Researcher: The target is the small-conductance mechanosensitive channel from Pseudomonadota, possibly just one domain.

Target sequence: MVIPNRKIVGEILHNYGPIRQLNIVVEVAYGTDINVTLGLIAEILHASSRVLQNPAPVCGVSRLAESGIAISITPWVNVPDYVAAVNEVNKTILERFSAHGIVIPVPQREVKMLG

Starting 94-residue minibinder: SAEAALKRRVGILFQMVALAIQMGKSKKEIKKAFLELNGKKLARALRETGYSEEEVFELLKEAREKYKKQFSDVDLNEVLKIAEEIVKEVIAAQ

Predicted complex (target, then binder):
């Protein structure tokens, strides 16, 4: 009889087990009204059922690039919602920015989730 | 037009300085960043219009009024002062 050797080390539980943080970056053209843009992002995050309000979502200008203004958007979601939340937030940003005439010259990037 | 392009470059300068102050950047950091990222574009716009330093400073005051509501948490006179110093440096380098 052969005993499988697949459970040698106990599971390591991460403090982020039930929730994970998104890291979305969007770039907008210089001349864009940043208060309107940040307000619109806040509305999107508040309205998203998958985005946790505690911890509070954070968004703000993270870098001034040659082509535009980089905005970092780092809300928290439940782990099972991660992919759906990323897709929903990105889609809503594109739709809402287009509706407000906000130009996105660089594609958004996603951060790989742990676990 | 050449004038419209200069007004756009001056507006970008003002907005970039205001944003950098909000981000906690020093005057030295702000000047370095703008000159590296946008300095040549501003220099070209100045050459193409022939605007004097004083005329560009008036455009900066117009930008201050445009951005006043957007940057209510920033000392816009500080923004203007830094932007004017950058303009002086760009003009002097030509």
């Amino acid at each position: 009889m052969v005993i499988p050797n697949r459970k040698i080390v106990g599971e390591i539980l991460h403090n982020y087990g039930p929730i994970r943080q998104l890291n979305i970056v969007v770039e907008v053209a210089y001349g864009t009204d940043i208060n309107v843009t940040l307000g619109l992002i806040a509305e999107i995050l508040h309205a998203s059922s998958r985005v946790l309000q505690n911890p509070a979502p954070v968004c703000g200008v993270s870098r001034l690039a040659e082509s535009g203004i980089a905005i970092s958007i780092t809300p928290w979601v439940n782990v099972p919602d991660y992919v759906a939340a990323v897709n929903e937030v990105n889609k809503t940003i594109l739709e809402r920015f287009s509706a407000h005439g906000i130009v996105i010259p660089v594609p958004q990037r996603e951060v790989k989730m742990l676990g | 037009s050449a004038e419209a392009a200069l007004k756009r470059r001056v507006g970008i300068l003002f907005q970039m300085v205001a944003l950098a102050i909000q981000m906690g950047k020093s005057k030295k950091e702000i000047k370095k960043a703008f000159l590296e990222l946008n300095g040549k574009k501003l220099a070209r716009a100045l050459r193409e219009t022939g605007y004097s330093e004083e005329e560009v400073f008036e455009l900066l005051k117009e930008a201050r009024e445009k951005y006043k509501k957007q940057f209510s948490d920033v000392d816009l006179n500080e923004v203007l002062k830094i932007a004017e110093e950058i303009v002086k440096e760009v003009i002097a380098a030509q």

Where is the site?

Modeller: It spans the target's Tyr30 to Asp33 loop, helical Ile34 and Asn35, strand residues Val61 to Leu64 and Ile69, and loop residues Ala65, Glu66 and Gln108. All structures and binding effects here are computed, not measured.

Researcher: Binder Leu37, on helix 2, packs against target Glu66. What does L37R do to the complex's strength?

Modeller: It is predicted to weaken it greatly, leaving no reliable pose. Despite the nearby acid, arginine may suit this packing role poorly.

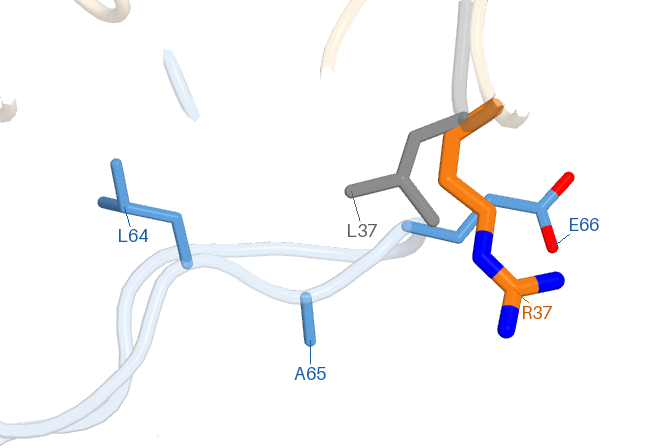
L37R overlaid on the earlier pose near target Leu64, Ala65 and Glu66, with old side chains gray, new orange and target residues blue. Only one of the repeated predictions is pictured each time, with dashes for its possible hydrogen bonds; a bond that most other predictions lack is treated as absent in the text.

Researcher: Say what L37M, at that same position, does to the interaction.

Modeller: The modelled interaction tightens, making this the incumbent, our best so far. Methionine touches target Ala65 as well as Glu66, perhaps because its flexible nonpolar chain follows the loop.

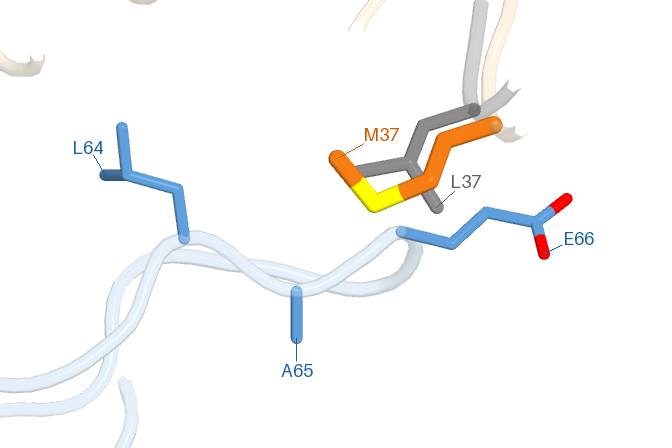
L37M beside target Leu64, Ala65 and Glu66.

Researcher: Binder Met23, on helix 1, rests on target Ser62 and Leu64. Does M23Q strengthen the hold?

Modeller: No, predicted binding gets much weaker, with no dependable placement. A polar amide probably covers leucine poorly.

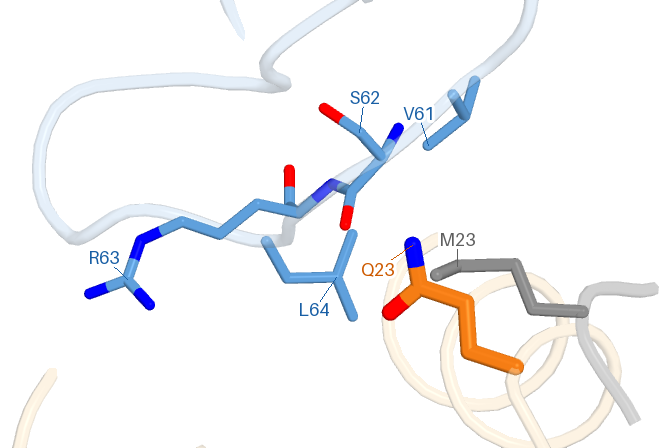
M23Q beside target Val61 through Leu64.

Researcher: Binder Gln22, on helix 1, has no steady contact. Does Q22R bring stronger binding than the incumbent's?

Modeller: No, computed binding weakens sharply and the pose becomes uncertain. The contacts don't explain why.

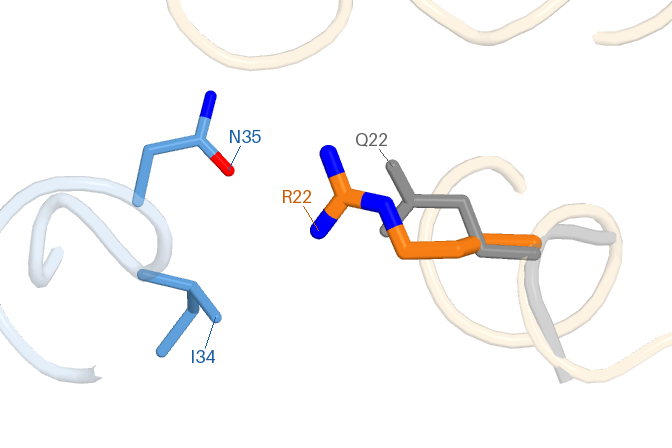
Q22R overlaid on the earlier pose near target Ile34 and Asn35.

Researcher: On binder helix 1, Arg8 lacks steady contacts, Ile12 packs on target Tyr30, and Leu19 on target Ile34, Leu64 and Ile69. How does affinity change with R8K+I12Y+L19Q?

Modeller: Predicted affinity falls steeply, and the binder shifts. Lys8 grazes target Gln108, Tyr12 meets target Glu66, and Gln19 takes over binder Gln15's hydrogen bonds to the target's Gly31 and Thr32 backbone. Losing leucine from the hydrophobic patch may contribute.

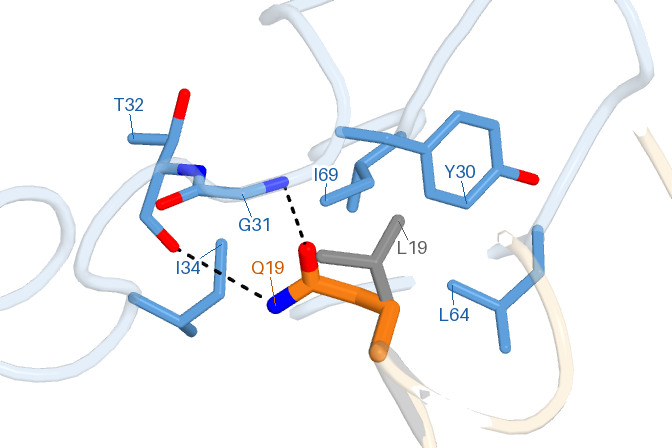
L19Q near target Tyr30, Ile34, Leu64 and Ile69, with the old binder overlaid on the new pose.

Researcher: Binder Met16 contacts target Tyr30 and Leu64, Ala20 brushes that leucine, and Lys41 forms a salt bridge with target Glu66. What does M16F+A20R+K41F do to the complex?

Modeller: It weakens it severely in the prediction, and no credible pose emerges. Crowding or the missing salt bridge could be responsible.

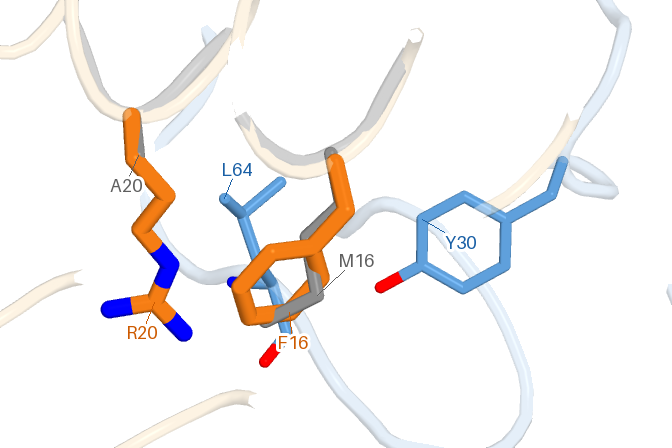
M16F+A20R overlaid on the earlier pose near target Tyr30 and Leu64.

Researcher: Back to binder Met23, over target Ser62 and Leu64. How does M23F affect the interaction?

Modeller: The computed interaction loosens greatly, without a settled pose. Taken with glutamine, this suggests the position needs flexibility as well as hydrophobicity.

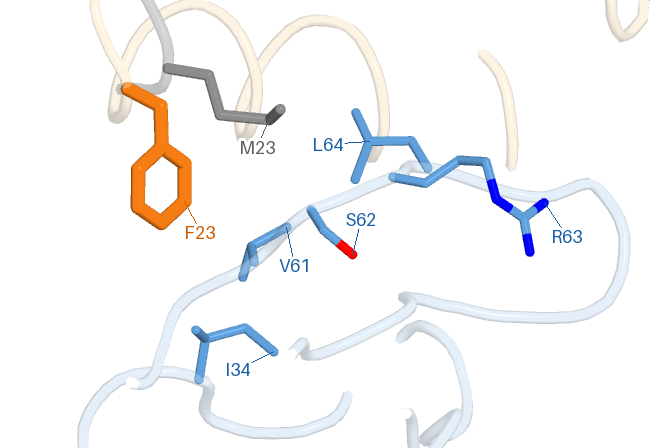
M23F beside target Ile34 and Val61 through Leu64.

Researcher: Binder Arg9 has no steady partner, Leu19 covers the hydrophobic patch, and Tyr67 on helix 3 skims target Gly31. Does R9A+L19I+Y67A strengthen the hold?

Modeller: No, predicted binding gets far weaker. Neither alanine makes steady contact, and Ile19 trades target Ile34 for Val61. Binder Gln70 loses its hydrogen bond to Ile34, and Met37 leaves target Glu66. Isoleucine's branching may matter, though it isn't isolated.

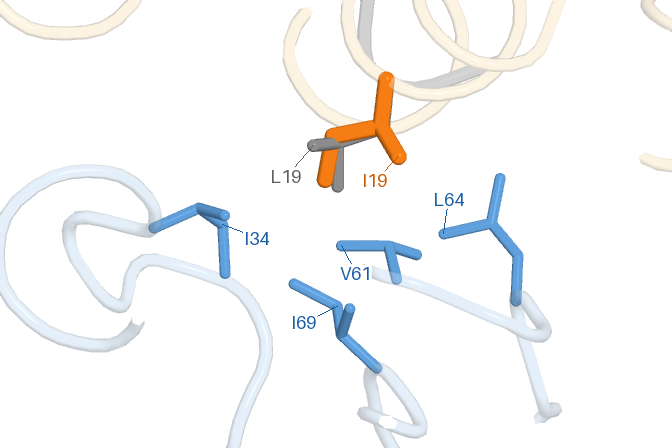
L19I among target Ile34, Val61, Leu64 and Ile69.

Researcher: Binder Asn38, on helix 2, makes no lasting contact. Does N38Q outbind the incumbent?

Modeller: Yes, stronger binding is predicted, and it becomes the incumbent. The extra methylene apparently lets the amide reach target Glu66's backbone for a hydrogen bond, although binder Lys41's salt bridge disappears.

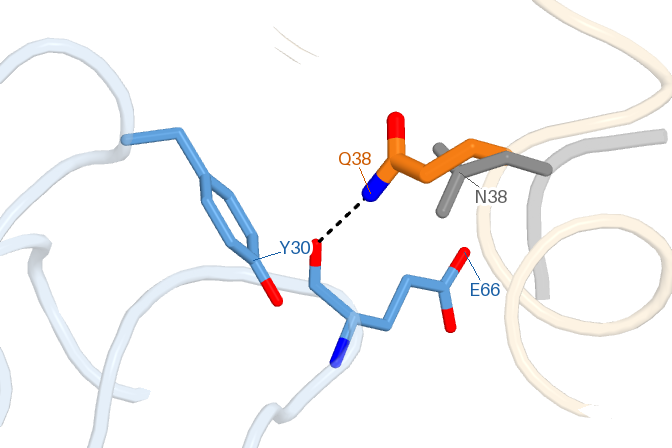
N38Q near target Tyr30 and Glu66.

Researcher: Binder Gln15 hydrogen-bonds to the backbone of target Gly31 and Thr32, Gln38 to that of Glu66, and Tyr67 grazes target Gly31. Describe the affinity change from Q15V+Q38E+Y67T.

Modeller: Predicted affinity plunges, with no trustworthy pose. Valine's side chain cannot hydrogen-bond, and glutamate may repel target Glu66, but the effects are inseparable.

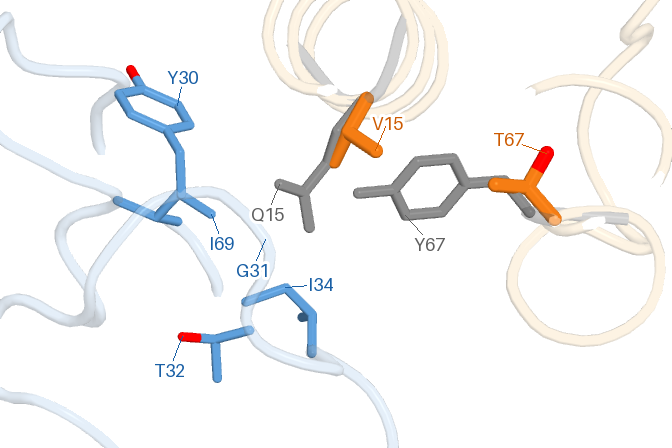
Q15V+Y67T overlaid on the earlier pose near target Tyr30, Gly31 and Thr32.

Researcher: Binder Gln22 still lacks a steady partner. What does Q22R do to this incumbent's complex?

Modeller: It is predicted to weaken it. Arginine only brushes target Ile34, offering little in return for its charge, though the cause is unclear.

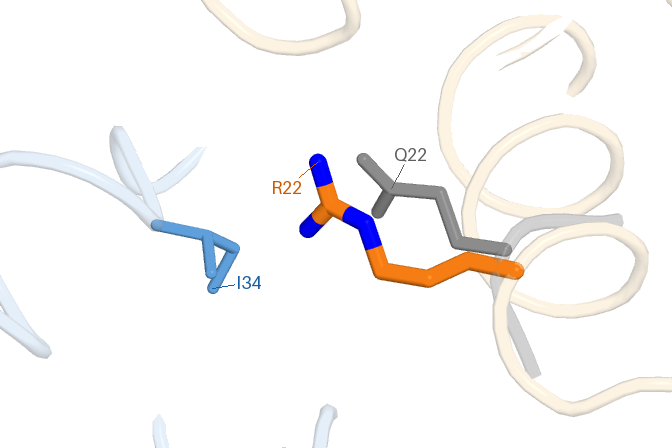
Q22R near target Ile34.

Researcher: Binder Leu19 contacts target Leu64 and Ile69, Met37 lies on target Ala65 and Glu66, and Gln70 meets target Asp33 and Asn35. Say what L19V+M37K+Q70M does to the interaction.

Modeller: The modelled interaction loosens dramatically. Met70 keeps those contacts and Lys37 adds target Leu64, but Val19 loses target Ile69. Shorter reach at 19 or charge at 37 may be costly.

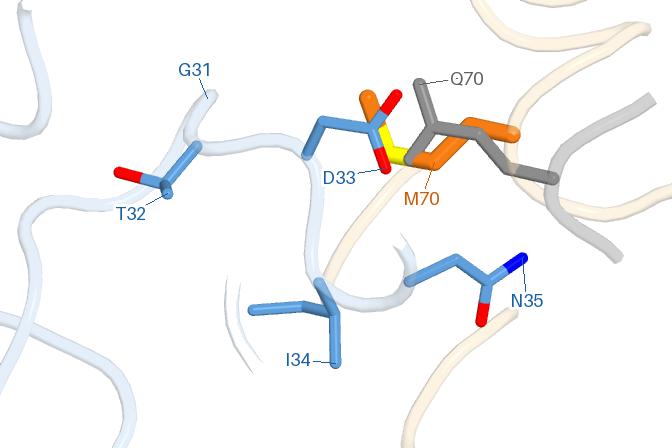
Q70M beside target Gly31 through Asn35.

Researcher: Binder Ala20, on helix 1, lightly touches target Leu64. Does A20G strengthen the hold?

Modeller: No, predicted binding gets weaker. The faint contact persists, so glycine's tendency to destabilize helices may be the reason.

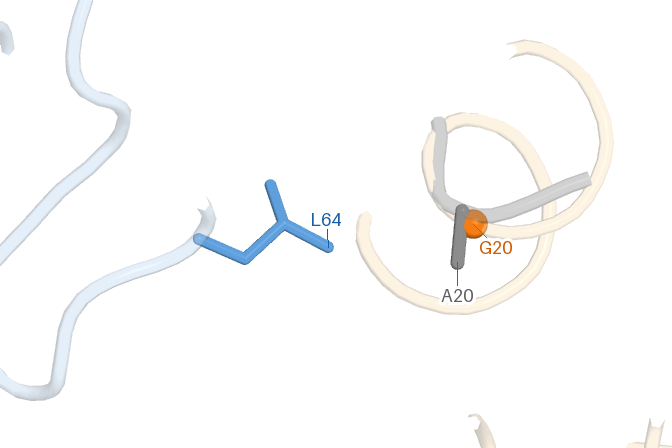
A20G near target Leu64.

Researcher: Binder Gln22 and helix 2's Ala33 have no steady contacts, while Met37 packs on target Ala65 and Glu66. Does Q22R+A33L+M37L outbind the incumbent?

Modeller: Yes, stronger binding is predicted, and all three mutations carry forward. Leu33 reaches target Leu64, Leu37 keeps methionine's contacts, Arg22 grazes target Ile34 and Asn35, and binder Lys41's salt bridge returns. Q22R alone hurt and methionine earlier beat leucine, so Leu33's hydrophobic packing is a plausible but unisolated cause.

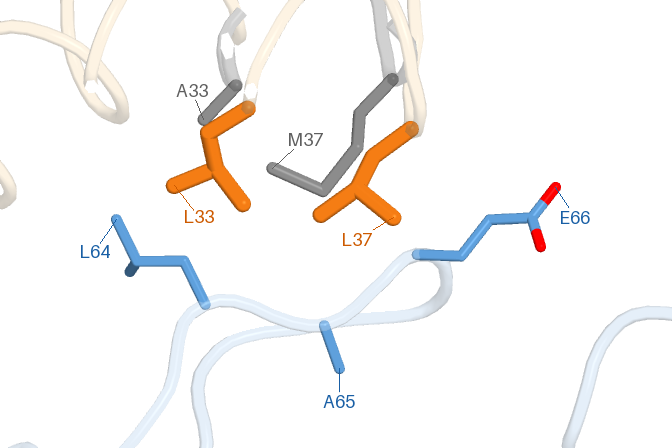
M37L+A33L beside target Leu64, Ala65 and Glu66.

Researcher: Binder Leu19 covers target Ile34, Leu64 and Ile69, Lys41 pairs with target Glu66, and Lys69 skims target Asn35. How does affinity respond to L19K+K41L+K69A?

Modeller: Predicted affinity drops heavily, and the placement is unreliable. Burying a charge while removing a salt bridge could explain it.

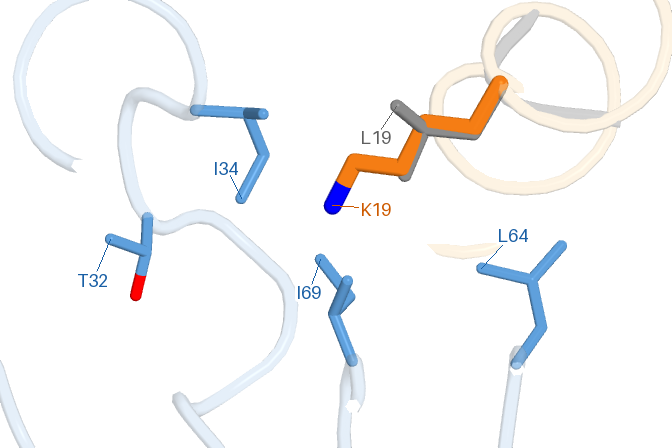
L19K overlaid on the earlier pose near target Thr32, Ile34, Leu64 and Ile69.

Researcher: Binder Ile12 and Met16 both pack on target Tyr30, and Lys41 bridges to target Glu66. What does I12K+M16Q+K41I do to the complex?

Modeller: It is expected to weaken it greatly, with no convincing pose. The tyrosine ring probably prefers nonpolar neighbours, though the salt bridge goes too.

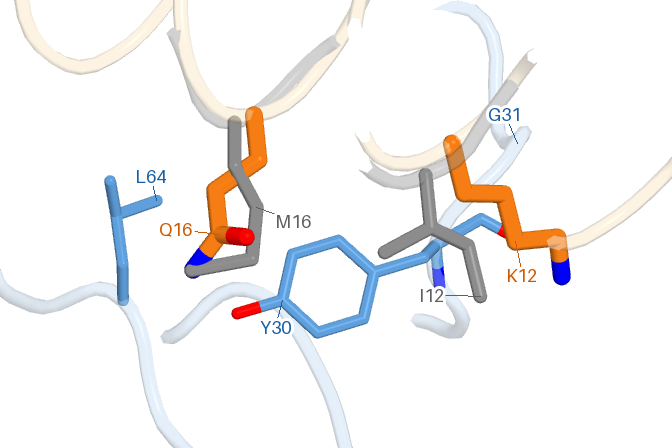
M16Q+I12K overlaid on the earlier pose near target Tyr30, Gly31 and Leu64.

Researcher: Binder Arg22 brushes target Ile34 and Asn35, Gln38 bonds to target Glu66's backbone, and Gln70 touches target Asp33 and hydrogen-bonds to Ile34 and Asn35. How does R22K+Q38M+Q70N affect the interaction?

Modeller: The predicted interaction loosens. Lys22 gains a hydrogen bond to target Asn35, but Met38 merely packs on Glu66, and the shorter Asn70 misses Ile34's backbone. Binder Gln15 also releases target Thr32. The lost bonds probably outweigh the gain.

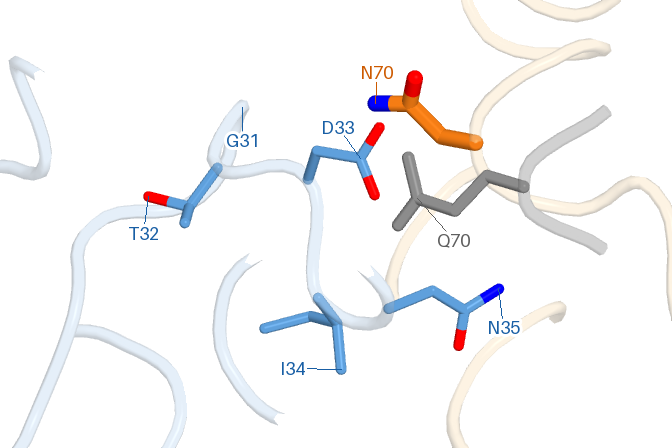
Q70N beside target Gly31 through Asn35.

Researcher: Binder Gln15 bonds to the backbone of target Gly31 and Thr32. Does Q15I strengthen the hold?

Modeller: No, modelled binding gets weaker. Isoleucine packs on target Tyr30 instead, and binder Leu19 loses target Ile34. The exposed backbone seems to want a polar partner.

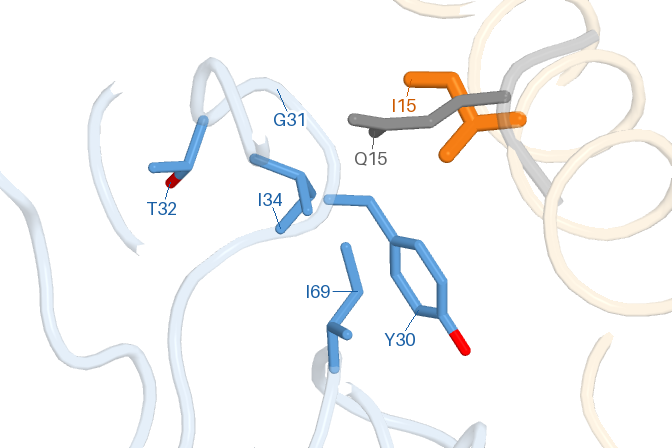
Q15I near target Tyr30, Gly31, Thr32, Ile34 and Ile69.

Researcher: Which candidate comes out best overall?

Modeller: The one carrying Q22R+A33L+N38Q relative to the start, with position 37 back at leucine. It has far stronger predicted binding than the starting design and a confidently modelled interface.

Its sequence: SAEAALKRRVGILFQMVALAIRMGKSKKEIKKLFLELQGKKLARALRETGYSEEEVFELLKEAREKYKKQFSDVDLNEVLKIAEEIVKEVIAAQ

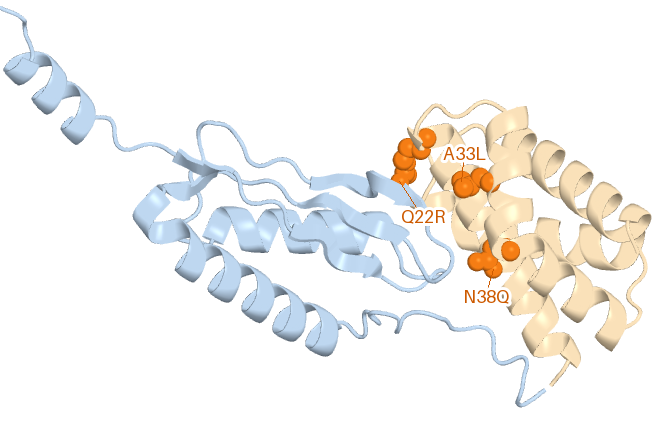
The whole final complex, with the target pale blue, the binder pale orange and side chains differing from the start as orange spheres.

Researcher: What does this target want from a binder?

Modeller: The predictions favor a hydrophobic centre with polar contacts around it. Binder Leu19 covers target Ile34, Leu64 and Ile69, while flexible Met23 and Leu33 add packing on Leu64. Binder Ile12 and Met16 cover target Tyr30, and leucine or methionine at 37 lies against target Ala65 and Glu66.

They also favor glutamines at binder positions 15, 38 and 70, long enough to reach the target's backbone at Gly31 and Thr32, Glu66, and Ile34 respectively, with binder Lys41 available to pair with Glu66.

They disfavor glutamine or phenylalanine at binder position 23, arginine at 37, glycine at 20, isoleucine at 15, and arginine at 22 on its own. Replacing binder Leu19 or Lys41 also looks risky, although that evidence comes only from combined mutations.